The starting design is a 93-residue helical minibinder set against a phage integrase SAM-like domain-containing protein from Limosilactobacillus reuteri.

Target: MVQVGKKRAIKFWKYYKEWYETYKYGDVRDVTYQRYILTGKQIKKLAPDLMLDKITRADIQKLINAYGQTHEKVTVRNFYRLLEAPIRDAVYEGWISRDPCYKIRITSQVRRKRNLRNG

Starting design: GEDSEENKEDARELIRLFFDSFDLDERDFRMFIDIADEINFNKRDWRRMARYAFRKIRRANSGDGSPSSSESERIFRELHRFLDEILRENQRQ

Predicted starting complex, target first:
């Protein structure tokens, strides 16, 4: 008999913090750990009320779109990649019933504004 | 050489993290990298910049919130002073 994991009524940013403190502290270089910390702060800033047990594909897309208001596309893609493992772990544990990271579009409103120089 | 290019790549990504940590405009990050390239930062310059950036990132991340706008402005001014110092040292060479 397969036991379904319990849903966790925890803020997504708080889960993200618990996740990297559990699995990444002491396991990665110091600079990489700082990127996890910053990512968690960005989740808190952009989606402070998002609950882990109610997270949907639309919620992830909204978070990505919000981060893309002030970041270039490559930076947004890197941010998104840092969300995937903790979400897959939450799906594995049964805290999220379906993987919300399906067909997420990487968007950005910030483009390189380097004008061509005319002599 | 080749080690200089690897140090530059590592420093570039750390400086990107620095700009993001202080909510500084990503376009200013690009301008900073262009300036460092134009004045031809050597391996030591990239190492010094990386060390400075990492120290500031760690301090910013140690708190629970985001840096204030006044703290971000102060850090941006410190960065400019650091660039000026490196430029002056390179001109003496």

The binder's first and third helices lie along the target helix that runs from D30 to K45, while its second helix reaches the target's H71, E72 and T75. Every structure and outcome here comes from computation, not from laboratory measurement. Each round makes one replacement in the parent, the best design so far.

## Round 1: L17M

Binder L17, in the first helix, rests against the target's Q34, R35 and L38. Is the L17M variant predicted to retain less affinity than the parent?

Result: No, it holds more, and L17M is carried forward. M17 touches Q34 and R35 but not L38. Elsewhere, binder D20 gains a hydrogen bond to target Q42 and binder R58 a salt bridge to target D30, while binder I57 leaves target Q34. Flexible methionine may let the helices settle into these polar contacts.

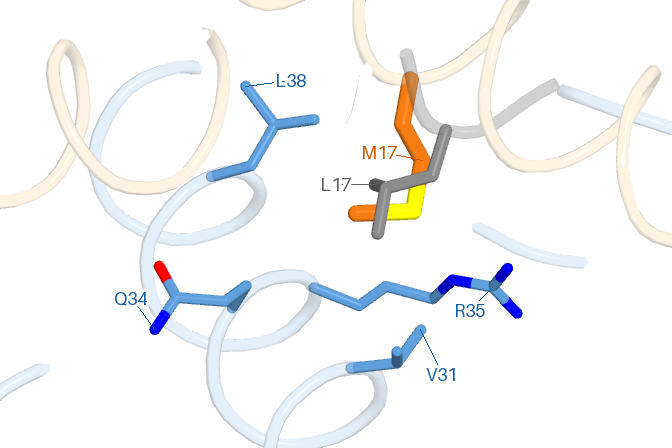
L17M beside the target's V31, Q34, R35 and L38, with the old side chain gray, the new one orange and target residues blue. In every panel, a dashed line is a polar contact in that particular model; some don't hold up in repeat predictions, and the text doesn't count them.

## Round 2: G1S

G1, at the binder's N-terminus, has no lasting contact with the target. Which way does predicted binding move with G1S?

Result: It stays about flat, and the parent is kept. Serine makes no lasting contact either, so this position probably matters little to the interface.

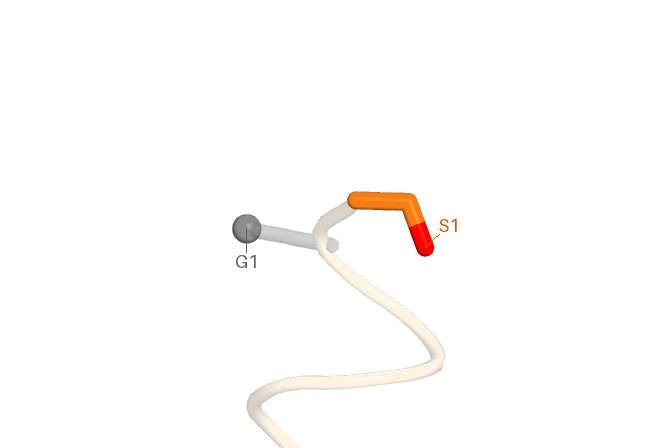
G1S, with the old binder laid onto the new pose and no target residue near enough to draw.

## Round 3: A60I

Binder A60, in the third helix, hydrogen-bonds to the target's K41 through its backbone. Is A60I predicted to improve on the parent?

Result: No, the two are roughly equal, so the parent stays. I60 keeps the bond and adds no contact, presumably because the backbone does the work here.

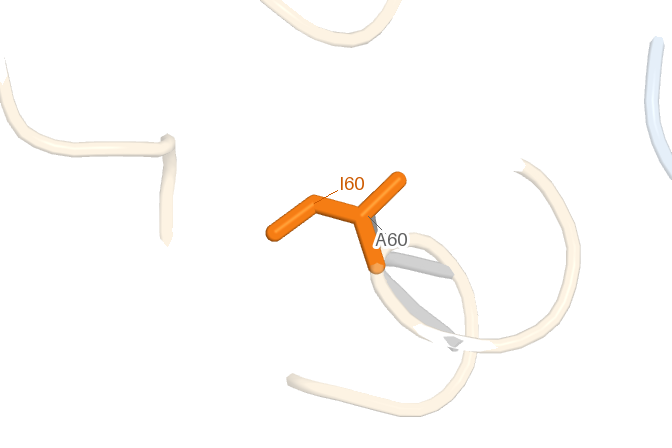
A60I, with no target residue near enough to draw.

## Round 4: D20M

Binder D20, in the first helix, lies against the target's L38 and H71 and hydrogen-bonds to its Q42, Y67 and H71. Is the predicted effect of D20M beneficial, detrimental or neutral?

Result: Detrimental. M20 still touches L38 and H71, but the hydrogen bonds are gone. This polar patch seems to need the acceptor oxygens of a carboxylate, which methionine lacks.

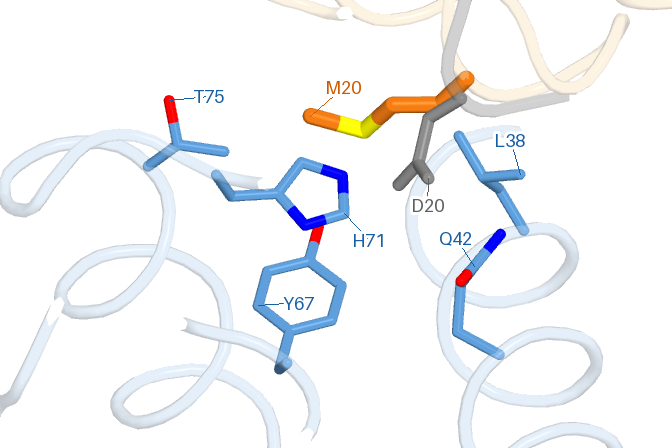
D20M among the target's L38, Q42, Y67, H71 and T75.

## Round 5: N61E

Binder N61, in the third helix, hydrogen-bonds to both the side chain and backbone of the target's Q34 and touches its I37. Would predicted binding suffer with N61E?

Result: Yes, severely, and the variant cannot be placed reliably on the target. Asparagine's amide both donates and accepts hydrogen bonds, whereas the longer, charged glutamate only accepts, which probably spoils the pairing with Q34.

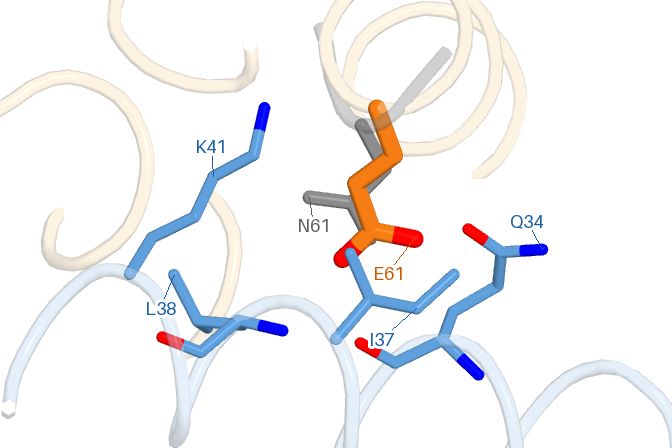
N61E laid onto the parent's pose, near the target's Q34, I37, L38 and K41.

## Round 6: R58P

Binder R58, also in the third helix, forms a salt bridge with the target's D30 and leans on its Q34. Is the R58P variant expected to retain less affinity than the parent?

Result: Yes, far less, and its placement becomes uncertain. Proline removes the positive charge facing D30 and tends to break helices; either could contribute.

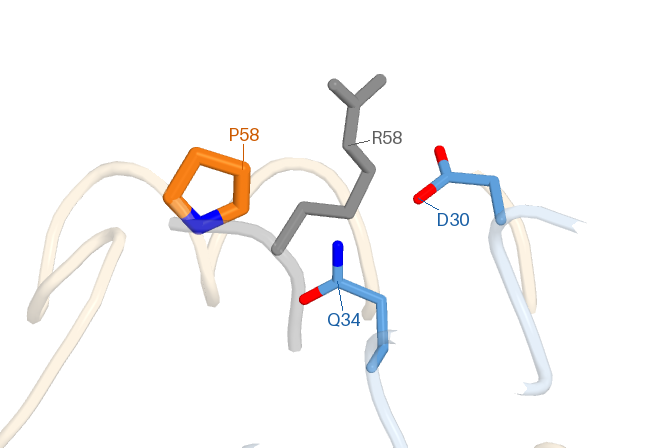
R58P laid onto the parent's pose, near the target's D30 and Q34.

## Round 7: N61L

In the parent, binder N61 hydrogen-bonds to the target's Q34 and sits against its I37. In which direction does N61L move predicted binding?

Result: Sharply downward, with no dependable binding arrangement. Leucine is close to asparagine in size, but its side chain makes no hydrogen bonds. Together with N61E, this suggests that the site needs the amide itself.

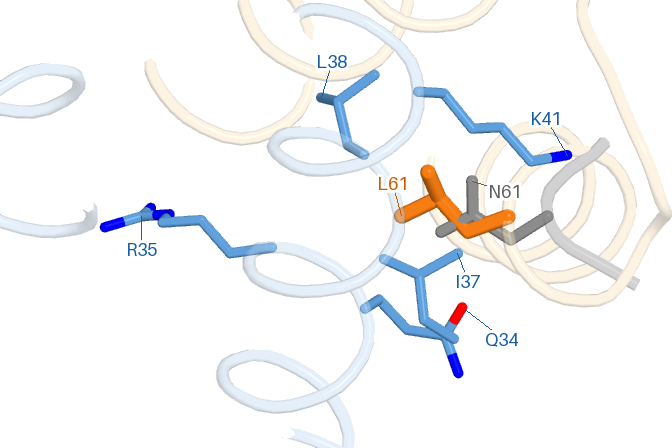
N61L laid onto the parent's pose, near the target's Q34, R35, I37, L38 and K41.

## Round 8: E26R

Binder E26, in the second helix, nestles against the target's H71, E72 and T75. It hydrogen-bonds to T75 and the E72 backbone, though it shares E72's negative charge. Is E26R a predicted improvement on the parent?

Result: No, it is a step backward. R26 lies against the target's T70 and V110 instead. Binder R30 gains a hydrogen bond to the backbone of target R111, but binder D20 loses its bond to target Q42. Glutamate's hydrogen bonds apparently outweigh the nearby like charge.

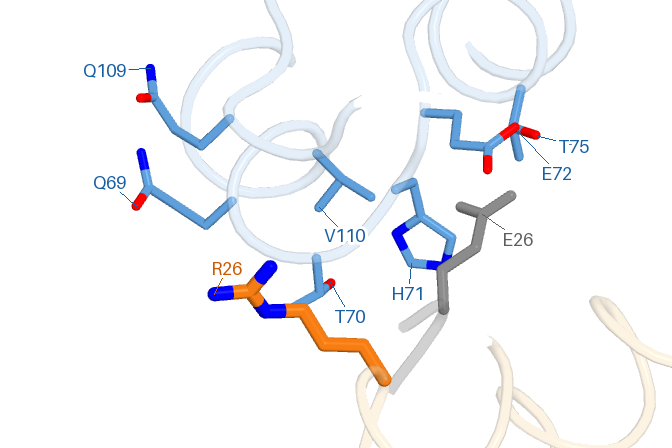
E26R among the target's Q69, T70, H71, E72, T75, Q109 and V110.

## Round 9: F54N

Binder F54, in the third helix, covers the target's D30, V31 and Q34. Which label fits the prediction for F54N: beneficial, detrimental or neutral?

Result: Detrimental. N54 has no persistent contact with the target. A small polar side chain probably cannot replace the broad nonpolar surface that the ring lays over this part of the target helix.

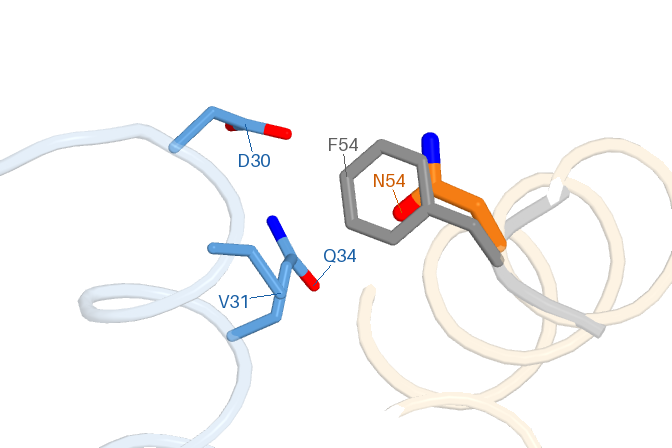
F54N beside the target's D30, V31 and Q34.

## Round 10: A60G

Binder A60 meets the target only through its backbone hydrogen bond to K41. If it is replaced in A60G, is binding expected to suffer?

Result: Yes, badly, and no trustworthy complex emerges. The contacts alone do not explain this, since glycine has the same backbone groups. Given that isoleucine is tolerated, glycine's flexibility may loosen the helix that presents binder R58 and N61.

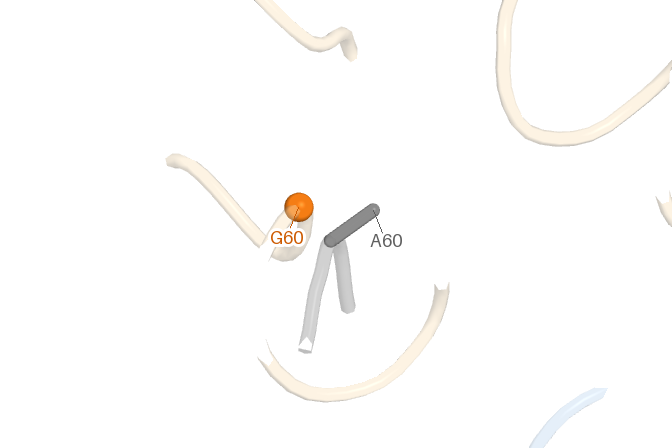
A60G laid onto the parent's pose, with no target residue near enough to draw.

## Round 11: R58Y

Binder R58 pairs with the target's D30 and touches its Q34. Does the R58Y variant retain less predicted affinity than the parent?

Result: Yes, much less, and it finds no reliable position on the target. Tyrosine fits a helix far better than proline does, so the loss of arginine's charge and flexible reach is the likelier common cause.

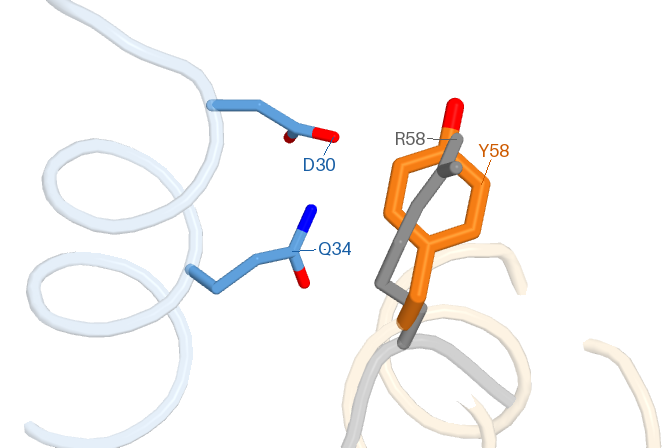
R58Y laid onto the parent's pose, near the target's D30 and Q34.

## Round 12: R27L

Binder R27, in the second helix, makes no consistent target contact in the parent. Where does predicted binding go with R27L?

Result: Steeply down, leaving the variant's placement in doubt. The parent's contacts offer no explanation. Arginine may support the binder's own fold, or leucine may be poorly suited to a position near solvent.

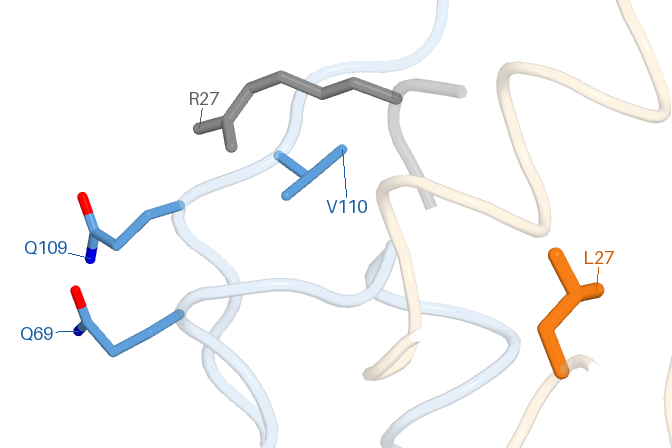
R27L laid onto the parent's pose, near the target's Q69, Q109 and V110.

## Round 13: D23E

Binder D23, in the loop between the first two helices, forms a salt bridge with the target's K45. Is D23E expected to be an improvement on the parent?

Result: No, it is a setback. E23 keeps the salt bridge, but binder D20 loses its hydrogen bond to target Q42. The longer side chain may shift the loop enough to disturb that neighbor.

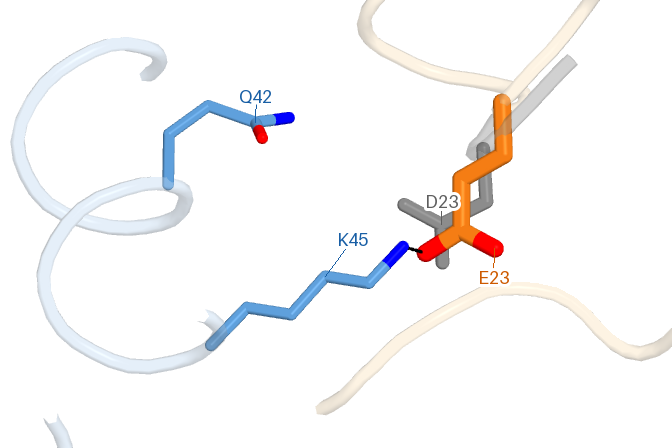
D23E beside the target's Q42 and K45.

## Round 14: E13D

Binder E13, in the first helix, only grazes the target's R35. Is E13D predicted to be beneficial, detrimental or neutral?

Result: Beneficial, and E13D joins L17M in the parent. D13 also just brushes R35, so the contacts do not account for the gain. The shorter side chain may hold its negative charge more favorably near that arginine.

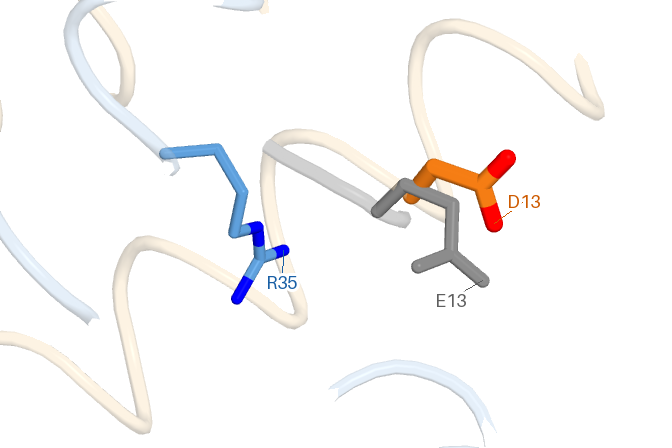
E13D beside the target's R35.

## Round 15: S21A

Binder S21, in the first helix, makes only glancing contact with the target's L38. Would S21A hurt predicted binding?

Result: No, it improves, and S21A is carried forward. A21 settles against L38. Binder N61 now reaches L38 too and binder L14 meets target V31, while binder D20 gives up its packing against target L38 and H71. Alanine favors helices, and its methyl group probably suits a leucine neighbor better than a hydroxyl does.

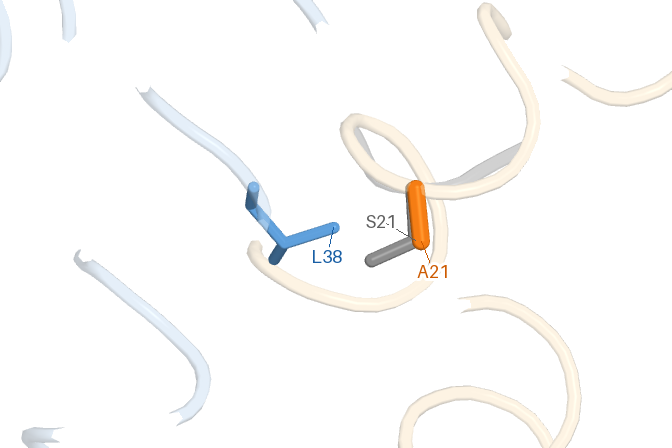
S21A beside the target's L38.

## Round 16: R58Y

The parent now carries L17M, E13D and S21A, and its R58 still bridges to the target's D30 and rests on its Q34. On this background, is the R58Y variant predicted to retain less affinity?

Result: Yes, far less, again without a credible placement. The changes in the first helix apparently cannot make up for losing this arginine.

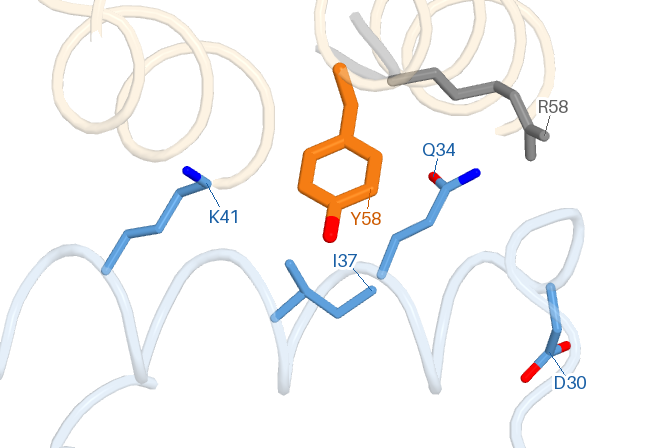
R58Y near the target's D30, Q34, I37 and K41.

## Round 17: M17L

In the current parent, binder M17 lies across the target's Q34, R35 and L38. Which way does predicted binding move with M17L, which restores the starting residue?

Result: Strongly downward, so methionine stays. L17 touches R35 and L38 but misses Q34. Consistent with round 1, the longer, unbranched methionine seems to fit this surface better than leucine.

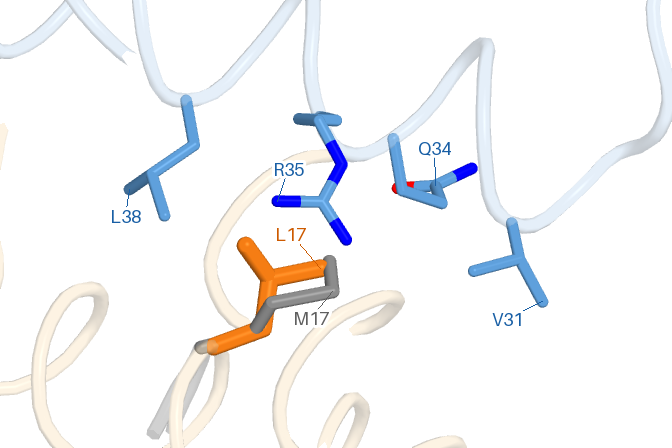
M17L beside the target's V31, Q34, R35 and L38.

## What the target wants

The best design comes from round 15 and carries E13D, L17M and S21A. It is predicted to bind far better than the starting design, and its interface is modelled with confidence.

Final design: GEDSEENKEDARDLIRMFFDAFDLDERDFRMFIDIADEINFNKRDWRRMARYAFRKIRRANSGDGSPSSSESERIFRELHRFLDEILRENQRQ

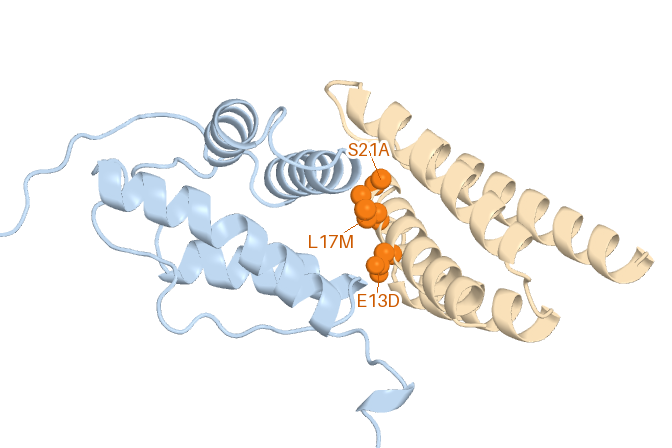
The final complex, with the target pale blue, the binder pale orange and the side chains that differ from the start as orange spheres.

Along the target helix bearing V31, Q34, R35 and L38, the predictions favor well-fitted nonpolar side chains on the binder: a flexible methionine at 17, a small alanine at 21 and a phenylalanine ring at 54.

Around these they favor specific polar partners. Binder N61 offers an amide to target Q34, and binder R58 a positive charge to target D30. Binder D20 offers a carboxylate to target Q42, Y67 and H71, and binder E26 another to target T75 and the E72 backbone. The shorter acid, aspartate, is preferred at binder 23, facing target K45, and at binder 13, near target R35. Arginine is worth keeping at binder 27, which reaches target Q109 and V110 in the final model.

Binder positions 1 and 60 tolerate serine and isoleucine, respectively. The predictions argue against glycine at 60, leucine at 17 or 27, a small polar residue at 54, and any replacement that strips positions 20, 26, 58 or 61 of their particular charge or hydrogen-bonding group.